# Mutating a nanobody against a PepSY domain-containing protein

The target is a PepSY domain-containing protein from Alphaproteobacteria.

Target sequence: MRKSLAILFLFATLGATGLARADEDDCTVPMAQWQPREAVQRVAAEQGVTVRRIKIDDGCYQINGRDASGRKVEIKVNPQTLEVIDIEYDD

Starting nanobody, numbered sequentially along the chain: QVQLQESGGGLVQPGGSLRLSCAASGDVSSIQLIGWYRQSPGKQRELVATILVLGGAYHVYSVKGRFTISRENAKNAWYLQMNSLKPEDTGVYYCHALQGRRRNSWGQGTQVTVSS

Folding the sequences together gives this model.
């Protein structure tokens, strides 16, 4: 019984290593400061992007759609400032 | 590598106009989006406007109707037309190019001063 208590206490140190990479998210905006999805739809529309879907990825809004030339595009947008963080074109 | 050079800043009275230019050189075919940012004394750099190279423009609320971002045809140059200027528009204006795959470039900035 005395050995079992020592083993359990020693295993309590495993909890100290649970920190994943803190910089995985491209956006770190508190949800209370997020602009509504409709603001992102307006950004896309003004830029000539036809929106297929808006989702949340890496803490940012991500627009999946087509640009004015018809190319498939993924646009990552800061949910507070509406800055474009990254653009990826599909072939 | 993309290099950006701003020009067209200066001193102007409230209600006046200025046109900023951003000339790009280097790997300019990689540019997917151009942005204008500004930094007022004691504040953080903030977005003003963006334009997709193959698309349209977005302007932040505080400049909508007064500022227009545009692209010069057949050139690697972009403009920010600033009309109805106010003292709160004073700051250093930066051109920014987004090249995809997280690559981006900044210009050195051009000073705009709106003073009565």
């Amino acid at each position: 019984m005395r050995k079992s208590l020592a083993i359990l206490f020693l295993f309590a140190t495993l909890g100290a290593t649970g920190l994943a990479r803190a910089d995985e998210d491209d956006c770190t905006v508190p949800m209370a400061q997020w602009q509504p999805r409709e603001a992102v739809q307006r950004v896309a529309a003004e830029q000539g992007v036809t929106v297929r879907r808006i989702k949340i990825d890496d803490g940012c809004y991500q627009i999946n759609g087509r640009d004015a030339s018809g190319r498939k595009v993924e646009i990552k947008v800061n949910p507070q400032t509406l800055e474009v963080i990254d653009i990826e074109y599909d072939d | 590598q993309v290099q950006l050079q701003e020009s067209g800043g200066g001193l102007v009275q409230p209600g006046g106009s200025l046109r900023l230019s951003c000339a790009a050189s280097g790997d300019v075919s990689s540019i997917q989006l151009i942005g204008w940012y500004r930094q007022s004394p004691g504040k953080q750099r903030e977005l003003v406007a963006t334009i997709l190279v193959l698309g349209g423009a977005y302007h932040v609320y505080s400049v909508k109707g007064r500022f227009t971002i545009s692209r010069e045809n057949a050139k690697n140059a972009w403009y920010l037309q600033m009309n109805s200027l106010k003292p709160e528009d004073t700051g250093v204006y930066y051109c920014h190019a987004l090249q995809g795959r997280r690559r981006n470039s900044w210009g050195q900035g051009t000073q705009v001063t709106v003073s009565s």

All structures and effects on binding described here are computed predictions, not measurements.

## Tyrosine 58 to isoleucine

What happens when isoleucine replaces this CDR2 tyrosine?

By the model, the variant is far less likely to bind, so the starting nanobody remains the template, the design on which trials build. Tyr58 rests against target Val43, Gln47 and Leu82, whereas Ile58 yields no reliable docking. A shorter, branched side chain probably cannot span that patch.

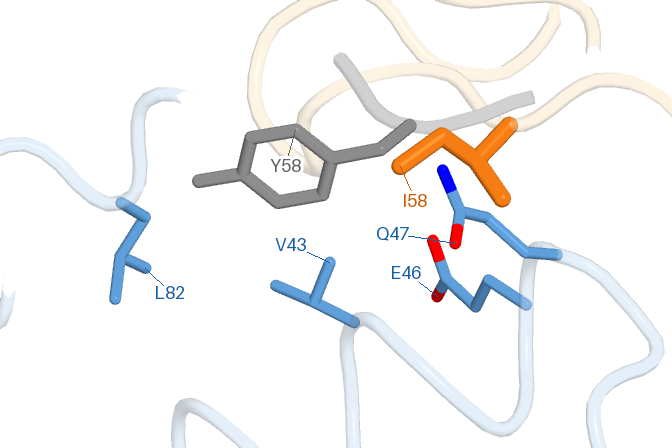
Tyrosine 58 to isoleucine, with the old side chain gray, the new one orange, and target Val43, Glu46, Gln47 and Leu82 blue. Throughout, dashed lines are the polar contacts of just the one model drawn; only those that persist from model to model count as bonds in the text.

## Glutamine 32 to glutamate, leucine 54 to arginine

How do these new charges in CDR1 and CDR2 fare?

The pair scores above the template and replaces it. Glu32 keeps glutamine's contacts with target Ile87 and Tyr89. Leu54 only grazes the target, and Arg54 sits near the similarly charged target Arg71. These contacts do not explain the gain, and neither mutation can be credited alone.

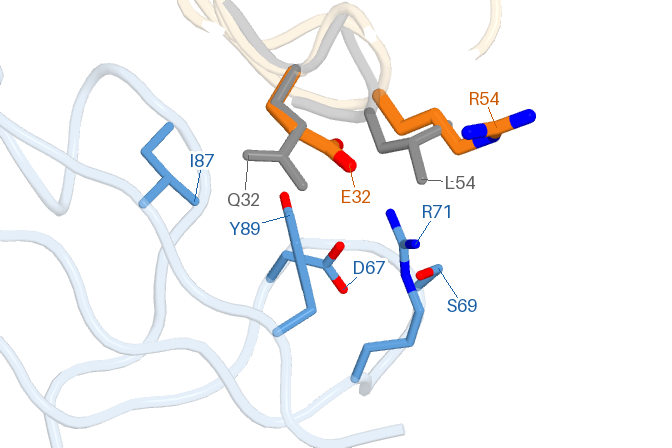
Glutamine 32 to glutamate and leucine 54 to arginine, with target Arg71, Ile87 and Tyr89.

## Glutamate 32 to tyrosine

Does an aromatic ring at this CDR1 position matter?

The variant scores about level with the template, which stays. Both side chains lie against target Ile87 and Tyr89, suggesting that this spot accepts quite different chemistry.

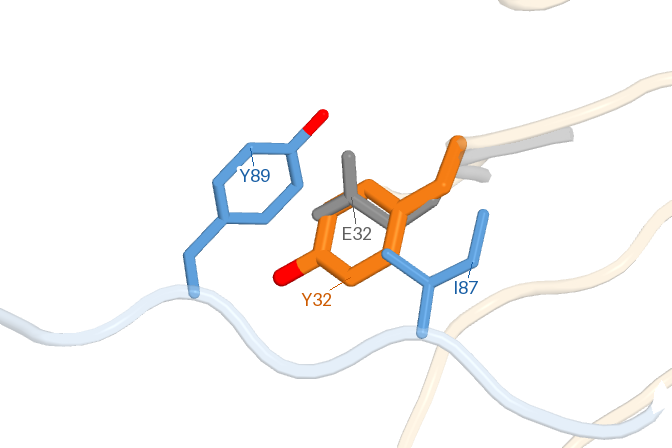
Glutamate 32 to tyrosine, with target Ile87 and Tyr89.

## Glycine 56 to phenylalanine, glycine 100 to leucine

What if glycines in CDR2 and CDR3 become hydrophobic residues?

The calculation strongly disfavors the pair, and it is dropped. Phe56 keeps the backbone hydrogen bond to target Gln47 and adds packing on Gln47 and Gly48, while Leu100 loses glycine's faint contacts. Elsewhere, binder Glu32, Leu47 and Tyr58 part from target Tyr89, Glu83 and Leu82, respectively, so the bulk may unsettle the wider fit.

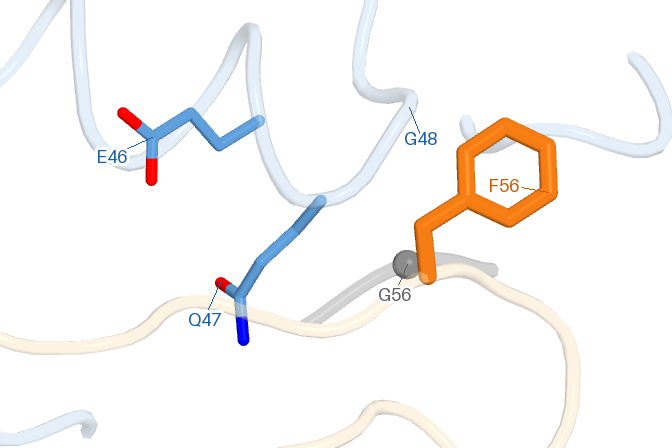
Glycine 56 to phenylalanine, with target Glu46, Gln47 and Gly48.

## Glycine 56 to alanine, arginine 101 to glutamate

What follows from an added methyl in CDR2 and a charge reversal in CDR3?

Together they are predicted to destabilize the complex greatly, so the template stands. Both positions keep their backbone hydrogen bonds. Glu101 adds one to target Glu88 but brings like charges together, and binder Tyr58 loses target Leu82. Repulsion or lost packing could be responsible.

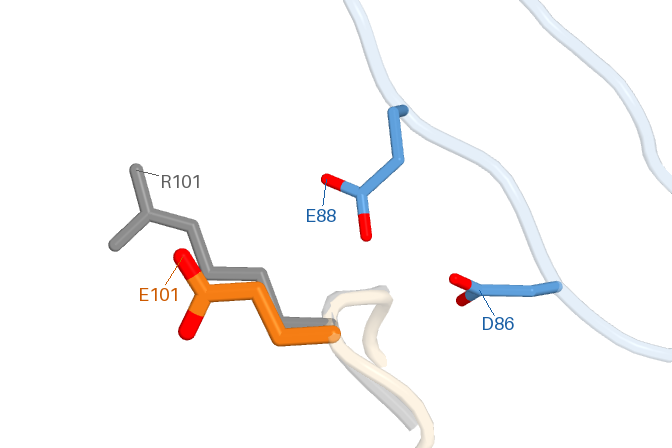
Arginine 101 to glutamate, with target Asp86 and Glu88.

## Glycine 56 to tyrosine, tyrosine 58 to methionine

How does CDR2 respond to gaining one ring and losing another?

The variant scores far below the template and is discarded. The template grips target Gln47 through Gly56's backbone and Tyr58's ring, but the variant cannot be placed confidently. Either mutation might disrupt that grip.

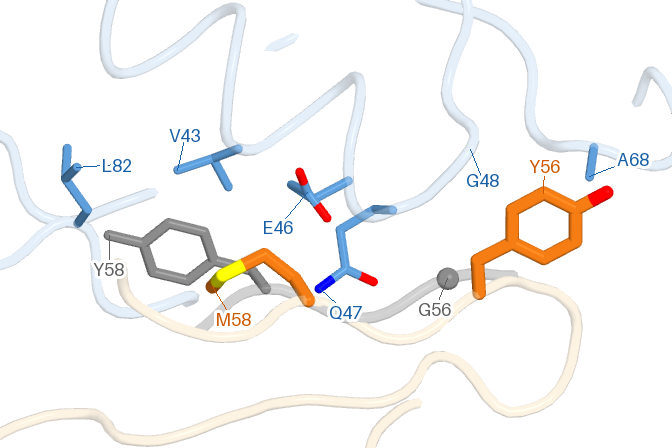
Glycine 56 to tyrosine and tyrosine 58 to methionine, with target Val43, Gln47 and Leu82.

## Glutamate 32 to serine, leucine 33 to phenylalanine

What if one CDR1 side chain shrinks while its neighbor grows?

Binding becomes far less likely by the model, and neither mutation is kept. Ser32 only brushes target Ile87 and Tyr89, while Phe33 retains leucine's contacts with target Val84 and Ile87. Despite some new contacts, target Glu83 loses its hydrogen bond to binder Tyr37 and its packing with binder Leu47, which may outweigh them.

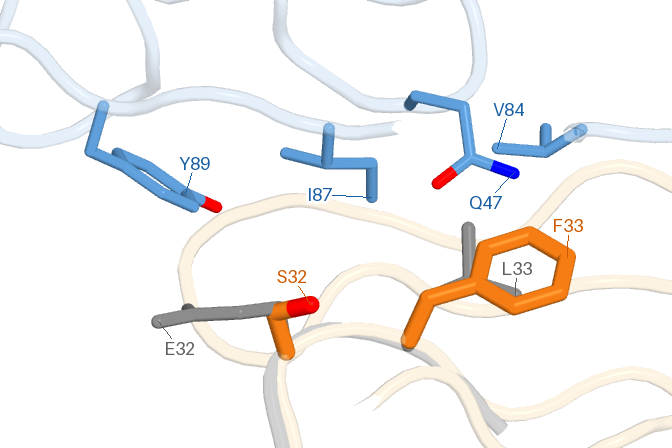
Glutamate 32 to serine and leucine 33 to phenylalanine, with target Val84, Ile87 and Tyr89.

## Threonine 50 to asparagine

What does trading a hydroxyl for an amide do in CDR2?

The mutation is predicted to stabilize the complex and joins the template. Like threonine, Asn50 hydrogen-bonds to target Gln47, while binder Leu98 loses contact with target Val84 and Ile85. The amide may offer better bonding geometry, though the contacts alone do not explain the gain.

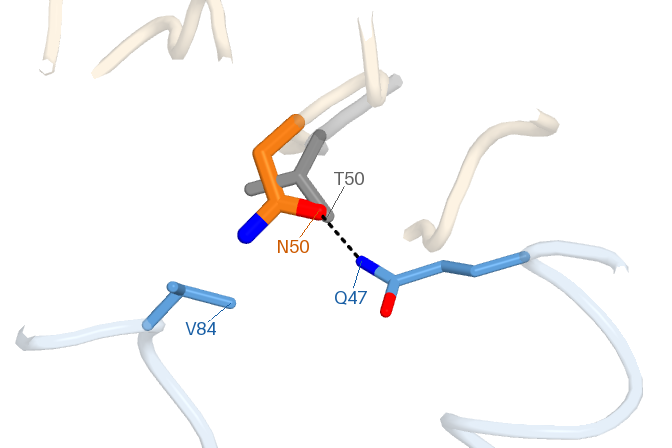
Threonine 50 to asparagine, with target Gln47 and Val84.

## Glutamate 32 to glutamine, arginine 101 to glycine

How does removing a charge from both CDR1 and CDR3 turn out?

The calculation favors this variant, making it the new template. Where Glu32 leans on target Tyr89, the restored Gln32 packs against target Ile87 and hydrogen-bonds to its backbone. Gly101 gives up a backbone hydrogen bond to target Asp86. The new bond or a more flexible CDR3 may help, but the trial cannot separate them.

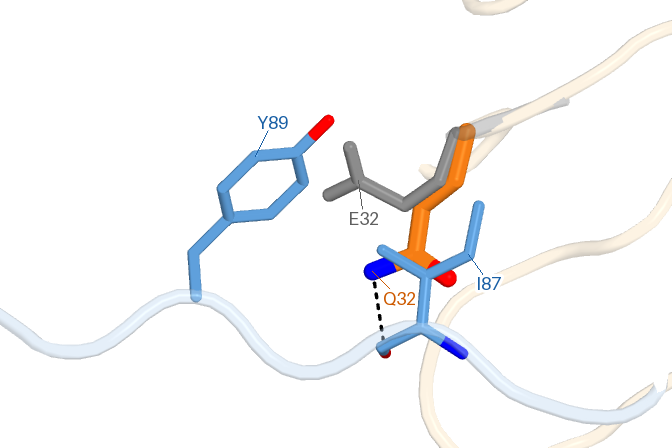
Glutamate 32 to glutamine, with target Ile87 and Tyr89.

## Asparagine 50 to tryptophan, tyrosine 58 to valine

What comes of relocating aromatic bulk within CDR2?

The result scores far below the template and is set aside. Trp50 reaches target Val43, Gln47, Leu82 and Val84, but Val58 makes no lasting contact. The nanobody shifts, breaking Gly56's backbone bond to target Gln47 and Lys64's salt bridge to target Glu46. The new contacts apparently cannot compensate.

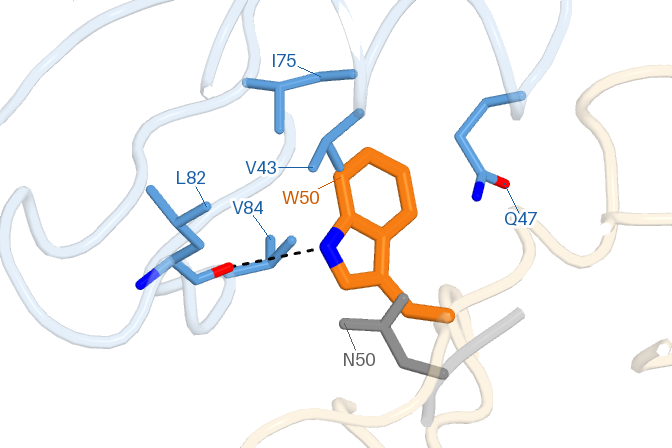
Asparagine 50 to tryptophan, with target Val43, Gln47, Leu82 and Val84.

## Leucine 52 to glycine

What happens without this CDR2 side chain?

A large destabilization is predicted, so the template keeps leucine. Leu52 presses against target Gln47, and with glycine no dependable arrangement emerges. Lost packing or a looser loop could be the cause.

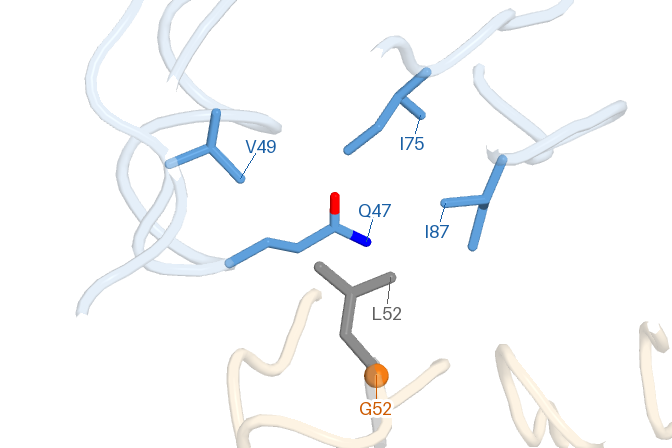
Leucine 52 to glycine, overlaid on the template's pose, with target Gln47, Val49, Ile75 and Ile87.

## Leucine 52 to arginine

And how does a long, charged side chain do there?

It too is strongly disfavored by the calculation and dropped. Leucine's contact with target Gln47 again gives way to uncertain docking. Together, the two trials suggest a need for moderate, nonpolar bulk.

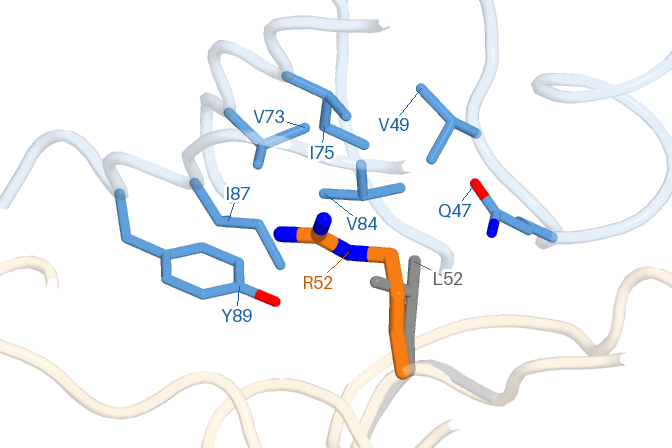
Leucine 52 to arginine, overlaid on the template's pose, with target Gln47, Val49, Ile75 and Ile87.

## Alanine 57 to arginine, arginine 102 to tyrosine

What if CDR2 gains an arginine while CDR3 loses one?

The model finds binding far less likely, leaving the template unchanged. Ala57 hardly meets the target, but Arg102 forms salt bridges with target Asp26 and Asp86. The variant has no convincing placement, plausibly because tyrosine cannot supply that charge, although Arg57 may contribute.

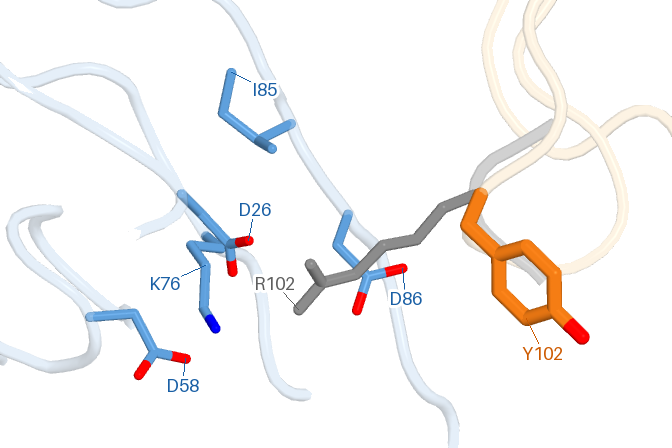
Arginine 102 to tyrosine, overlaid on the template's pose, with target Asp26, Lys76 and Asp86.

## Leucine 33 to arginine

How does a positive charge fare at this CDR1 position?

It scores far below the template and is not kept. Leu33 covers target Val84 and Ile87; Arg33 keeps Val84 and forms a salt bridge with target Glu83, but leaves Ile87. Binder Gln32 and Arg102 also lose their bonds to target Ile87 and Asp86, respectively. The new salt bridge seems too little to offset these losses.

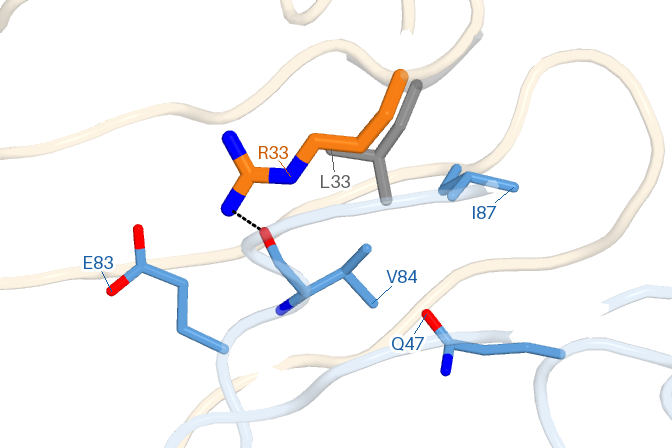
Leucine 33 to arginine, with target Glu83, Val84 and Ile87.

## Glycine 55 to methionine, tyrosine 58 to leucine

What do these two nonpolar replacements do in CDR2?

They are predicted to destabilize the complex, and the template stays. Met55 gains packing on target Gln47, but Leu58 loses tyrosine's contacts. The links from binder Gly56 to target Gln47 and binder Lys64 to target Glu46 also vanish, consistent with the ring helping to seat this region.

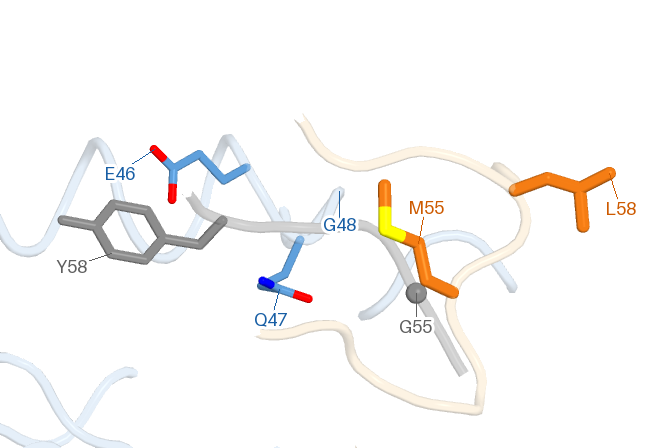
Glycine 55 to methionine and tyrosine 58 to leucine, with the template overlaid on the new pose beside target Glu46, Gln47 and Gly48.

## Glycine 55 to alanine, glycine 56 to lysine

What if both adjacent CDR2 glycines acquire side chains?

The calculation disfavors the pair, so neither carries forward. Ala55 still only skims target Gln47, and Lys56 loses the backbone bond to it. Binder Asn50 and Leu52 gain bonds to that glutamine, but the binder's Lys64 salt bridge breaks. Glycine may permit a loop shape that larger residues strain.

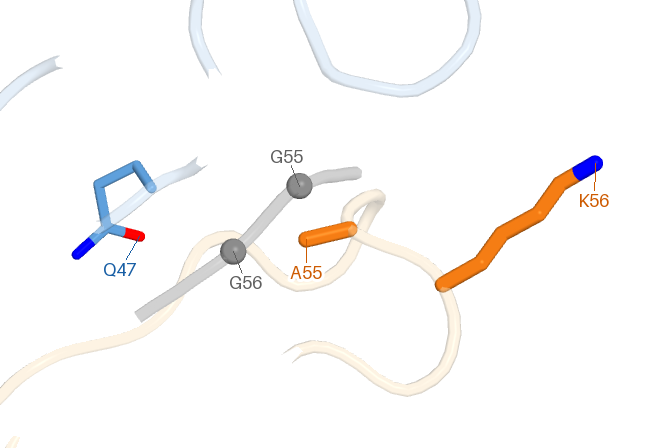
Glycine 55 to alanine and glycine 56 to lysine, with the template overlaid on the new pose beside target Gln47.

## Arginine 54 to glutamate

Does reversing this CDR2 charge make a difference?

By the model, binding is about equally likely, and the template is retained. Glu54 removes the like-charge pairing with target Arg71 but reduces packing on target Tyr89 to a glancing touch. The effects may cancel, or both may be small.

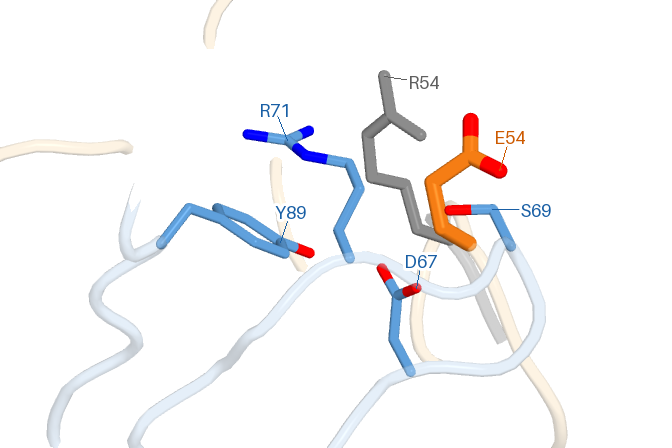
Arginine 54 to glutamate, with target Asp67, Ser69, Arg71 and Tyr89.

## Threonine 50 to asparagine, leucine 54 to arginine, arginine 101 to glycine

The best design carries these three mutations, scores far above the starting nanobody and has a confidently predicted interface.

Final sequence: QVQLQESGGGLVQPGGSLRLSCAASGDVSSIQLIGWYRQSPGKQRELVANILVRGGAYHVYSVKGRFTISRENAKNAWYLQMNSLKPEDTGVYYCHALQGGRRNSWGQGTQVTVSS

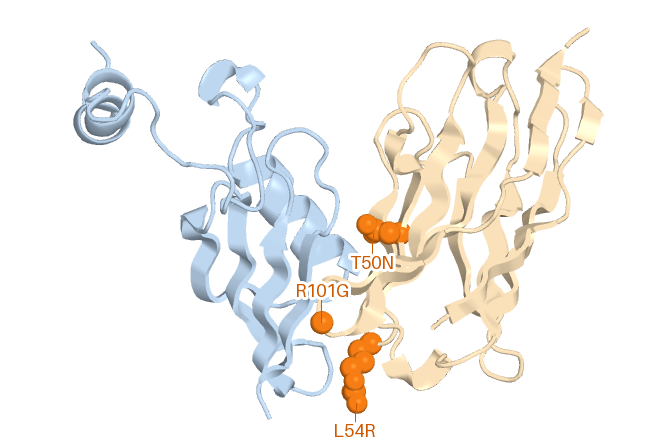
The final complex, with the target pale blue, the binder pale orange and side chains that differ from the start as orange spheres.

The predictions favor a binder that surrounds target Gln47 with an amide at Asn50, a medium hydrophobic side chain at Leu52, the backbone of Gly56 and an aromatic ring at Tyr58. They also favor aliphatic Leu33 against target Val84 and Ile87, with Gln32 bonding alongside. Binder Tyr37, Lys64 and Arg102 supply polar partners for the target's acidic residues, though none is tested alone, and position 54 tolerates either charge.

The calculations argue against shrinking or charging binder Leu52, putting arginine at 33 or removing the ring at 58. Replacing Gly56 or Arg102 also looks risky, on evidence from paired mutations only. Added contacts tend not to improve predicted binding when they displace established ones.